Binding the helix and strand face of fungal Rpb6

The target is Rpb6 from Fungi, a small subunit shared by the nuclear RNA polymerases. The site poses a mixed chemical problem. One helix and a neighbouring strand offer greasy side chains, but arginines sit among them, and proline-rich loops frame the edge. A binder must cover the oily parts without burying charge badly, and it must give the arginines suitable partners. The binder here is an antibody Fv, a heavy-chain and a light-chain variable domain. Structures and outcomes alike are computed: a model's judgement of each interface, not a laboratory assay, decides how a mutant fares.

Target, Rpb6: MGAGREKFDKPNEVRVTTPYLTKYERARILGTRALQISMNAPILVPLEGETDPLEIAIKELSQRKIPLIIRRYLPDGSFEDWSVSELKTD
Starting design, heavy chain then light chain: VH: QVQLEQSGAEVKKPGSSVKVSCKASGPSEPPYSLSWVRQAPGQGLEWMGRIETEDGETNYAQKFQGRVTFTADKSTATSYMELRSLKSEDTAVYYCARFSKKYSSSDRAVWGLGTTVTVSS VL: DIVMTQSPLSLPVIPGEPASISCRSSQSVKDPLIILRLDWYLQKPGQSPQLLIYLASNRASGVPDRFSGSGSGTDFTLTISRVEAEDVGVYYCLQLLGYAGWTFGGGTKLEIK

Here is the predicted structure of the unmutated complex.
């Protein structure tokens, strides 16, 4: 936060943070999605016997099907929005 | 700017089928998801399903599963919605709509003007 | 199944006064850095829907600043600080789940008294 701080009400169009899903972000996404699945959210991938919400969420992530957005704040208070499906996972 | 041009109004008899087209014009963007939404007279908006235009993968709302088919022709930038076994309650305006995978931009939400389908005996 | 519960169903307003429309999703996100794609649309009489607000709080291009959106988790609000005659129409919230589906609220008809 700096002097003369601007209000940021739109995400930055030019993104400068990593194009990779971080380990911390992965844990947050999987936890959130598993909770949604446990509360009867529609499942976004074909199942081959999976019944555990976390296993289902992991499969969804591997197939780039999770419909969530991660917001990343920068030190100046601006932010970037990244679709989970556009982030690299290795 | 991408624009979505839909086919003209249709009057159909119960039991028949209707096929509505949606053609993208203007600068082409990379692969996108195209949704179909309908609105019966005096009622709200109802999502029917979607198609990924690059590979043709579809998802249909449960209400329409088995009665609707979405297709896409990449060579003409035209997508189609076919609704079969029409009933009077299928009378509605049918919209195509696309959203970019970049959810952060308002300029990536594009709707067609709608196609009126009237089903009457 | 995702349900979007929108209130009120009808909203008569005197021009110049504020208006507020609520939308609740049966699907929540508890993590503040994870965003549902919740949009607000206005459908004016005889027109296709037009986007007002995306990602709960961001105004679409060309939308007047009297429109604002707020909320997270399960509860979302569209606010019009001073209603004008051209604001008449039906307002919808929309939760987008990507290819899993879109769920619209039932709509709020805004009318001028």
């Amino acid at each position: 936060m700096g002097a003369g701080r601007e209000k940021f009400d739109k995400p930055n169009e030019v993104r400068v943070t990593t194009p990779y899903l971080t380990k911390y972000e992965r844990a947050r996404i999987l936890g959130t999605r598993a909770l949604q699945i446990s509360m009867n959210a529609p499942i976004l991938v074909p199942l081959e016997g999976e019944t555990d919400p976390l296993e289902i969420a992991i499969k969804e992530l591997s197939q780039r099907k999770i419909p969530l957005i991660i917001r990343r704040y920068l030190p100046d208070g601006s932010f970037e929005d990244w679709s989970v499906s556009e982030l690299k996972t290795d | 700017q991408v624009q979505l041009e839909q086919s003209g109004a249709e009057v159909k008899k119960p039991g028949s089928s209707v096929k509505v087209s949606c053609k993208a014009s203007g600068p082409s963007e990379p692969p996108y998801s195209l949704s179909w939404v309908r609105q019966a007279p005096g009622q709200g908006l109802e999502w029917m399903g979607r198609i990924e235009t690059e590979d043709g993968e579809t998802n249909y709302a449960q209400k329409f599963q088995g009665r609707v088919t979405f297709t896409a022709d990449k060579s003409t930038a035209t997508s189609y919605m076919e609704l079969r076994s029409l009933k009077s309650e299928d009378t509605a305006v049918y919209y195509c709509a696309r959203f970019s995978k970049k959810y952060s931009s308002s300029d990536r939400a594009v709707w067609g003007l709608g196609t009126t389908v009237t089903v009457s005996s | 199944d995702i349900v979007m519960t929108q209130s009120p169903l009808s909203l008569p307003v005197i021009p110049g006064e504020p208006a507020s429309i609520s939308c609740r999703s049966s699907q929540s996100v508890k993590d503040p850095l994870i965003i549902l794609r919740l949009d607000w649309y206005l459908q004016k009489p005889g027109q296709s829907p037009q986007l007002l607000i995306y990602l709960a709080s961001n105004r679409a291009s060309g939308v007047p600043d009297r429109f604002s959106g707020s909320g997270s988790g399960t509860d979302f609000t569209l606010t019009i600080s001073r209603v004008e005659a051209e604001d008449v129409g039906v307002y919808y919230c929309l939760q987008l789940l990507g290819y899993a589906g879109w769920t619209f609220g039932g709509g709020t008809k805004l009318e001028i008294k």

Residues are numbered sequentially along each chain, not by an antibody scheme. In the starting design, the first template, the light chain's first CDR loop (CDR-L1) does most of the work. Light-chain Asp31 forms a salt bridge with target Arg28, light-chain Leu33 and Ile35 pair backbone to backbone with target Arg71 and Ile69, and light-chain Ile34 nestles against the target helix. Each mutant below is compared with the template of the moment.

Our model estimates that swapping light-chain Asp31 to Ser and light-chain Asn58 to Ser diminishes binding. Asp31, in CDR-L1, gives up its salt bridge with target Arg28, and Ser31 keeps only a hydrogen bond there. Ser58, in CDR-L2, gains a hydrogen bond to the backbone of target Asp9. A likely reason for the loss is that serine has no negative charge to offer the arginine. The template stays as it was.

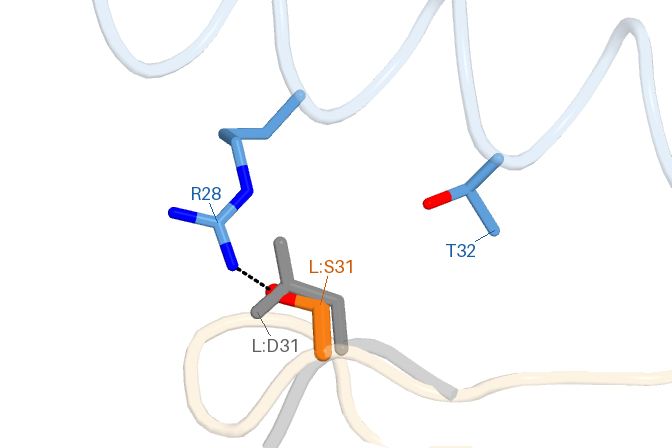
Close-up of light-chain Asp31 to Ser, with the old side chain gray, the new one orange and target Arg28 and Thr32 blue. Here and below, any dashes link polar atoms that lie close in one sampled model; the text goes by what most predictions agree on, which may be fewer bonds.

Carrying heavy-chain Leu34 to Ile, heavy-chain Ser104 to Thr and light-chain Ile35 to Lys, the binder is predicted to form a far weaker interaction with the target than the template does. The two heavy-chain residues have no steady contact beforehand. Ile35, in CDR-L1, lies against target Ile69 and Arg71. The model cannot place this mutant with confidence, so its new contacts are unknown. Lysine's charge probably suits a spot beside an arginine poorly, but the three swaps are not separated. The template is unchanged.

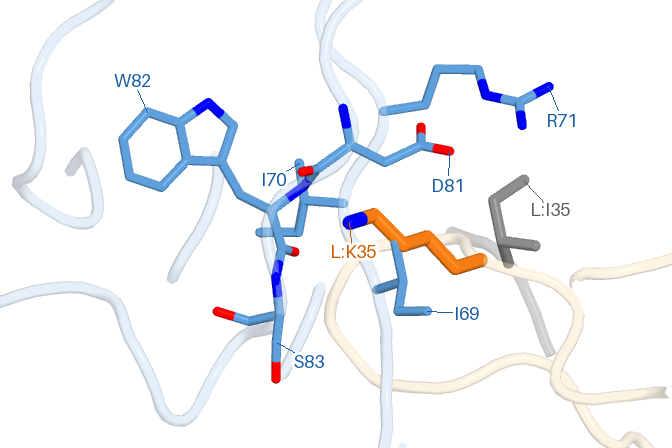
Close-up of light-chain Ile35 to Lys, laid onto the earlier design's pose, with target Ile69, Arg71 and Asp81 among the residues drawn.

Against the target, the mutant with light-chain Ser28 to Thr, Leu55 to Met and Leu97 to Phe is predicted to perform worse than the template. Yet Met55, in CDR-L2, now rests against target Ile69, and Phe97, in CDR-L3, against target Pro67, where both leucines made only slight contact. Thr28 loses a faint touch on target Gln36. Heavy-chain Arg50 also comes near target Lys65, and that meeting of like charges may contribute; otherwise the contacts do not explain the result. The template stands.

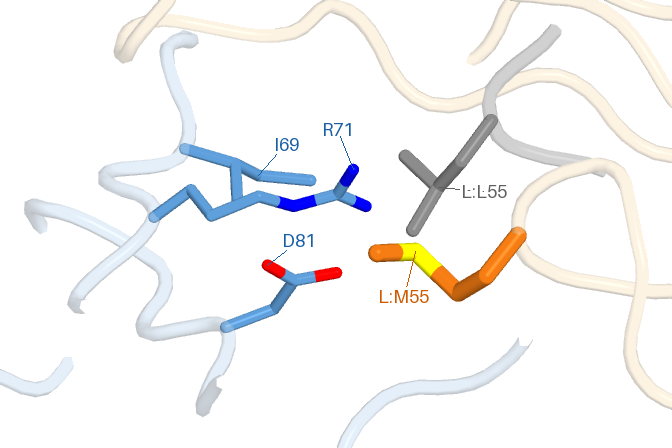
Close-up of light-chain Leu55 to Met, with target Ile69, Arg71 and Asp81.

The mutant with light-chain Lys30 to Tyr, Leu33 to Gln and Leu36 to Phe is predicted to lose affinity, by a large margin. All three positions are in CDR-L1. In the template, Lys30 lies along target Leu35, Leu33 sits against target Arg28 and Tyr73, and Leu36 only grazes the target. The new arrangement cannot be modelled with confidence. Polar glutamine may be a poor replacement for greasy Leu33, though no single swap can be blamed. The template does not change.

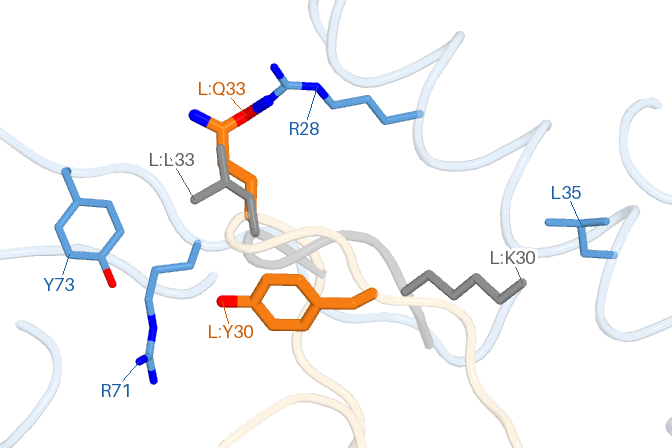
Close-up of light-chain Leu33 to Gln and Lys30 to Tyr, with target Arg28, Leu35, Arg71 and Tyr73.

Our model estimates that swapping light-chain Ser28 to Asp, Asn58 to Gln and Tyr99 to Gly diminishes binding. Gln58 settles on target Pro11, a firmer contact than Asn58 makes. Against that, Tyr99, in CDR-L3, gives up its packing on target Leu44, Asp28 finds no steady partner, and Lys30 drifts off target Leu35. Glycine has no side chain with which to replace the tyrosine's contact, a plausible part of the loss. The template remains.

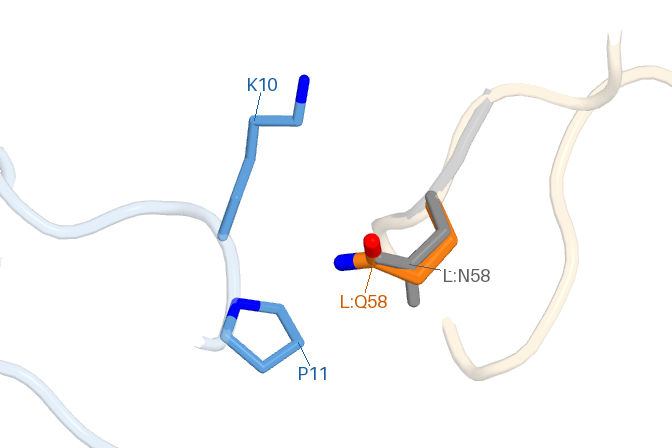
Close-up of light-chain Asn58 to Gln, the old binder laid onto the new pose, with target Lys10 and Pro11.

Carrying light-chain Leu97 to Glu and Ala100 to Asn, both in CDR-L3, the binder is predicted to form a stronger interaction with the target than the template does. The new residues themselves touch the target only lightly: Glu97 near Pro67, Ile69 and Ser83, Asn100 near Pro42. The whole binder resettles. Light-chain Leu55 reaches target Pro11, Asn58 bonds to the backbone of target Asp9, and Tyr99 meets target Gln36, while Ile2, Gln27 and Lys30 lose contacts. The gain may come from this resettling, and the two swaps cannot be told apart. Both are carried forward in the new template.

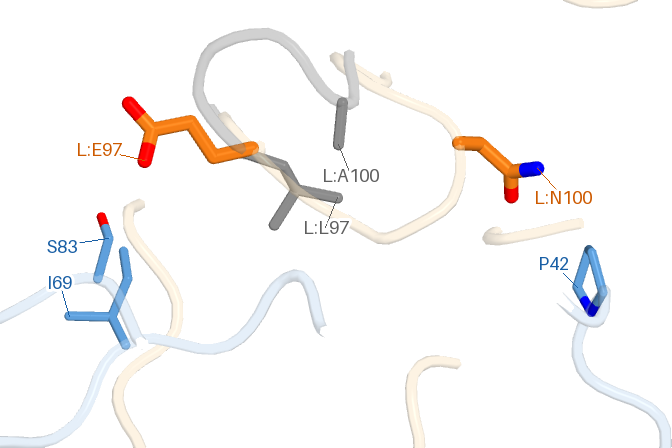
Close-up of light-chain Leu97 to Glu and Ala100 to Asn, the old binder laid onto the new pose, with target Pro42, Ile69 and Ser83.

Against the target, the mutant with light-chain Ile35 to Met, Arg37 to Lys and Gly101 to Arg is predicted to perform better than the template. Met35 keeps the backbone pairing with target Ile69 and now covers that residue's side chain. Lys37, also in CDR-L1, rests on target Pro67, Ile69 and Ser83 and hydrogen-bonds to Ser83 and Ser85, where Arg37 touched only Ile69. Arg101, in CDR-L3, lies on target Pro42. The added polar contacts at Lys37 probably help, but the swaps arrive together. All three join the template.

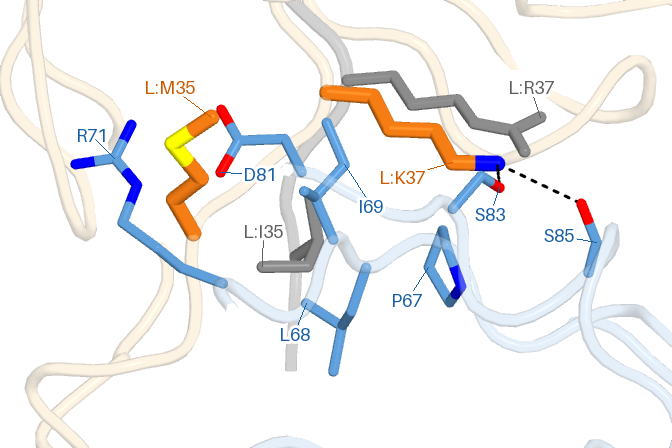
Close-up of light-chain Arg37 to Lys and Ile35 to Met, the old binder laid onto the new pose, with target Ile69, Ser83 and Ser85 among the residues drawn.

The mutant with light-chain Met35 to Lys and Leu36 to Thr is predicted to lose affinity, again by a large margin. Met35 covers target Ile69 in the template, while Leu36 only brushes the surface nearby. With no trustworthy pose for the mutant, the new contacts stay unknown. Exchanging a greasy side chain for a charged one over an isoleucine is a likely cost. The template is kept.

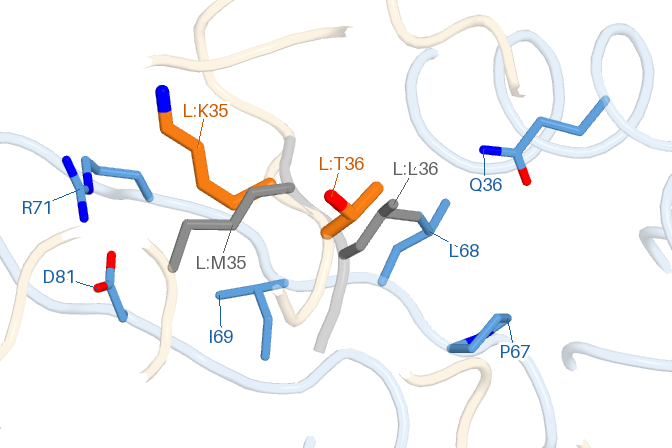
Close-up of light-chain Met35 to Lys and Leu36 to Thr, with target Gln36, Leu68, Ile69 and Arg71 among the residues drawn.

Our model estimates that swapping light-chain Asp31 to Leu and Leu33 to Lys greatly diminishes binding. Asp31 has its salt bridge with target Arg28, and Leu33 leans on that same arginine and on Tyr73. The model offers no reliable pose for the mutant. The pair removes a negative charge and adds a positive one beside an arginine, which probably hurts. Neither swap is kept.

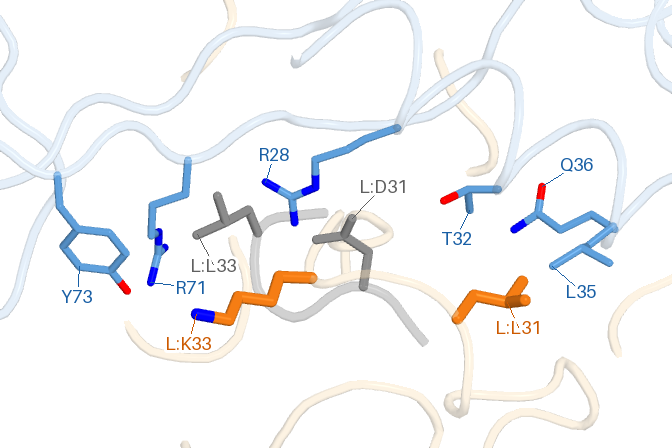
Close-up of light-chain Leu33 to Lys and Asp31 to Leu, with target Arg28, Arg71 and Tyr73 among the residues drawn.

Carrying heavy-chain Lys101 to Asp, the binder is predicted to form a stronger interaction with the target than the template does. This swap in CDR-H3 stands alone, so the credit is its own, yet neither Lys101 nor Asp101 steadily touches the target. Elsewhere, light-chain Ser57 meets target Pro11, the backbone of light-chain Gly71 bonds to target Arg71, and Glu97 rests on target Pro42. The contacts do not show how a distant swap brings this about. Asp101 enters the template.

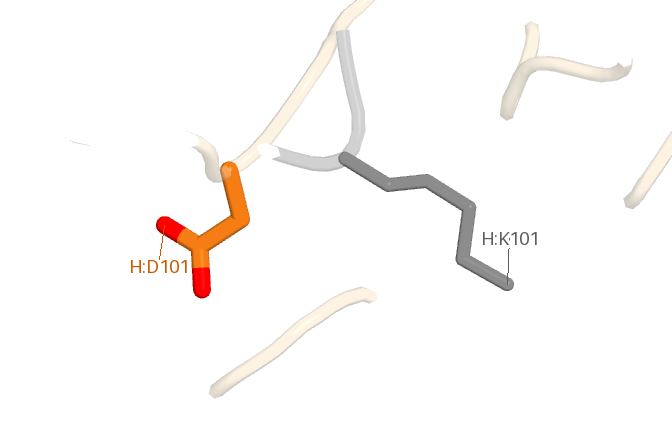
Close-up of heavy-chain Lys101 to Asp, the old binder laid onto the new pose, with no target residue close enough to be drawn.

Against the target, the mutant with light-chain Lys30 to His and Leu55 to Glu is predicted to perform far worse than the template. Glu55 does gain a salt bridge with target Arg71, but gives up Leu55's contact with target Ile69. His30 loses target Leu35, and the binder moves, costing Asp31 its packing on target Arg28 and Gln27 its packing on target Gln36. One new salt bridge apparently does not repay these losses. The template holds.

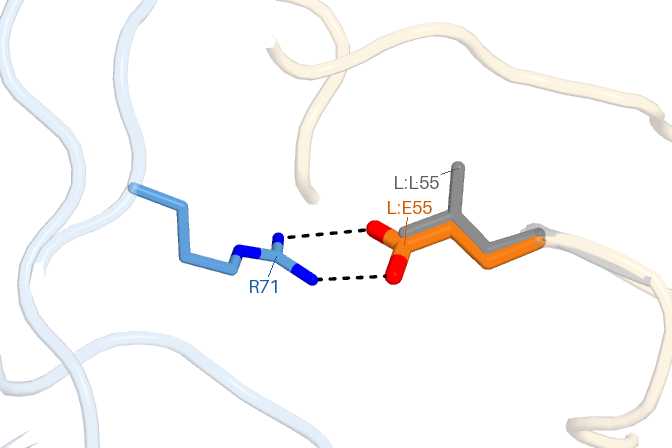
Close-up of light-chain Leu55 to Glu, the old binder laid onto the new pose, with target Arg71.

The mutant with heavy-chain Ser104 to Thr, light-chain Lys37 to Pro and light-chain Glu97 to Phe is predicted to lose affinity, and the drop is large. Pro37 only skims target Pro67 and Ile69, and the hydrogen bonds to Ser83 and Ser85 are gone. Phe97 trades its place on target Pro42 for glancing contacts, and Thr104 adds little. Proline's side chain cannot hydrogen-bond as lysine's can, a likely part of the cost. The template is retained.

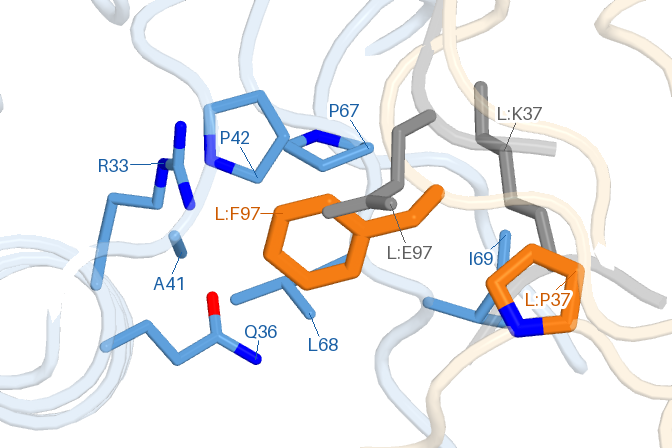
Close-up of light-chain Lys37 to Pro and Glu97 to Phe, with target Arg33, Pro42, Pro67 and Ile69 among the residues drawn.

Our model estimates that swapping light-chain Ser28 to Val and Leu55 to Tyr does not change binding. Val28 keeps its backbone hydrogen bond to target Gln36 and adds packing on Leu35, Gln36 and Met39. Tyr55 stays on target Ile69 and reaches Ser83. Why the extra contact brings no predicted gain is not clear from the contacts. The swaps are not carried forward.

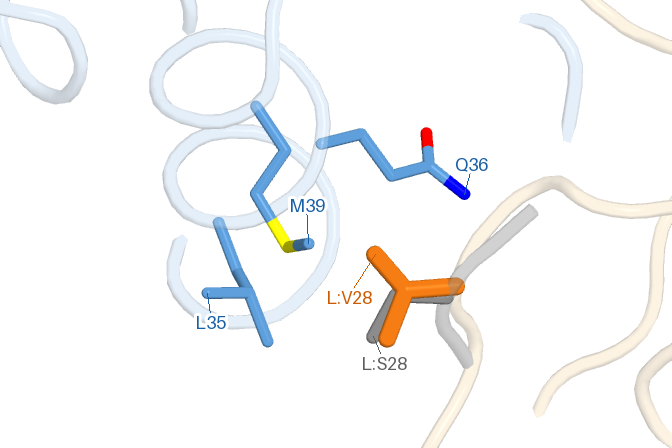
Close-up of light-chain Ser28 to Val, with target Leu35, Gln36 and Met39.

Carrying light-chain Met35 to Lys, Lys37 to Tyr and Glu97 to Leu, the binder is predicted to form a far weaker interaction with the target than the template does. Lys35 keeps the backbone pairing with target Ile69 but comes close to Arg71. Tyr37 keeps the hydrogen bond to Ser83 and loses the one to Ser85. Leu97 stays on target Pro42 and adds Pro67. Repulsion between Lys35 and Arg71 is a reasonable suspect among three swaps. The template stays.

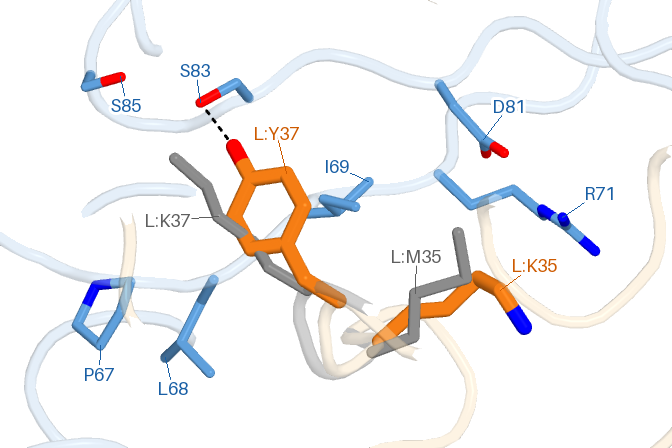
Close-up of light-chain Lys37 to Tyr and Met35 to Lys, with target Ile69, Arg71, Ser83 and Ser85 among the residues drawn.

Against the target, the mutant with light-chain Leu33 to Asn and Met35 to Ile is predicted to perform worse than the template. Both backbone pairings survive. Asn33 still touches target Arg28 but loses Tyr73, and Ile35 covers target Ile69 and Arg71. Lys30 and Ile34 each lose a contact as well. Polar asparagine is probably a weaker match for Tyr73 than leucine. The template is not replaced.

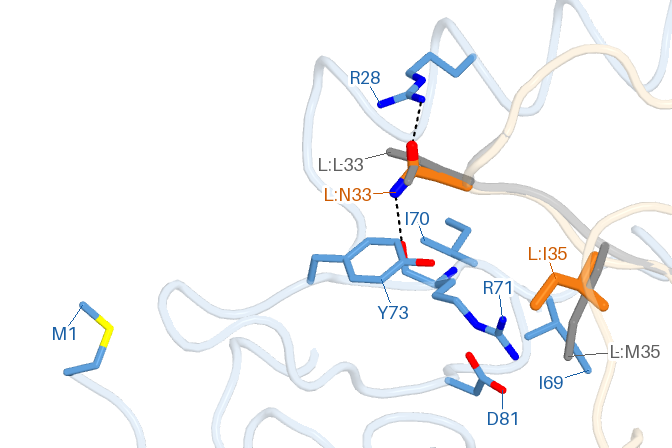
Close-up of light-chain Leu33 to Asn and Met35 to Ile, with target Arg28, Ile69, Arg71 and Tyr73 among the residues drawn.

The best design overall is therefore the one completed by heavy-chain Lys101 to Asp. It also carries light-chain Met35, Lys37, Glu97, Asn100 and Arg101, and it is predicted to bind far better than the starting design.

Final design, heavy chain then light chain: VH: QVQLEQSGAEVKKPGSSVKVSCKASGPSEPPYSLSWVRQAPGQGLEWMGRIETEDGETNYAQKFQGRVTFTADKSTATSYMELRSLKSEDTAVYYCARFSDKYSSSDRAVWGLGTTVTVSS VL: DIVMTQSPLSLPVIPGEPASISCRSSQSVKDPLIMLKLDWYLQKPGQSPQLLIYLASNRASGVPDRFSGSGSGTDFTLTISRVEAEDVGVYYCLQLEGYNRWTFGGGTKLEIK

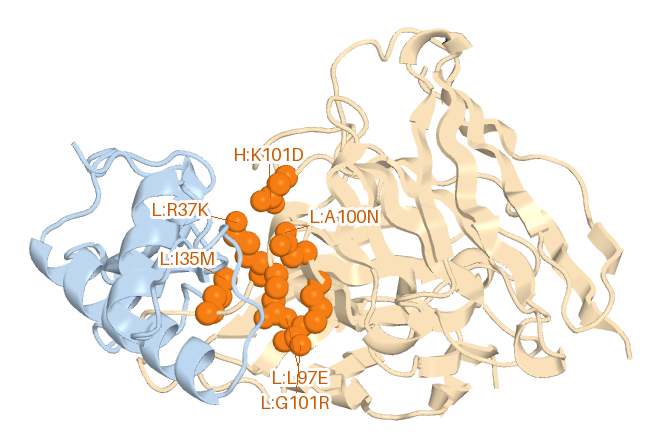
The whole final complex, with the target pale blue, the binder pale orange and the side chains that differ from the start shown as orange spheres.

What does this target want from a binder? The predictions favor an interface carried by CDR-L1. Position 31 should be acidic, to pair with target Arg28; serine and leucine both fare worse there, though always beside another swap. Position 33 should be greasy, against Arg28 and Tyr73, since glutamine, lysine and asparagine all come with losses. Position 35 wants an uncharged, greasy residue over Ile69. Methionine sits in the best design, and every mutant with lysine there drops far, always in company. At position 37, lysine reaches Ser83 and Ser85, and proline and tyrosine come with large losses. Lysine at position 30, along Leu35, is also worth keeping, on similarly shared evidence.

In CDR-L2, position 55 appears to prefer an uncharged side chain on Ile69, and tyrosine is tolerated alongside valine at 28. In CDR-L3, glutamate at 97 is favored over the greasy residues tried, though never in isolation. The main things to avoid are positive charge added near Arg28 or Arg71, and the assumption that one more contact means a better design: several mutants gain contacts and still fall behind. The only swap tested alone, in CDR-H3, helps in the predictions without touching the target, a reminder that contacts do not tell the whole story.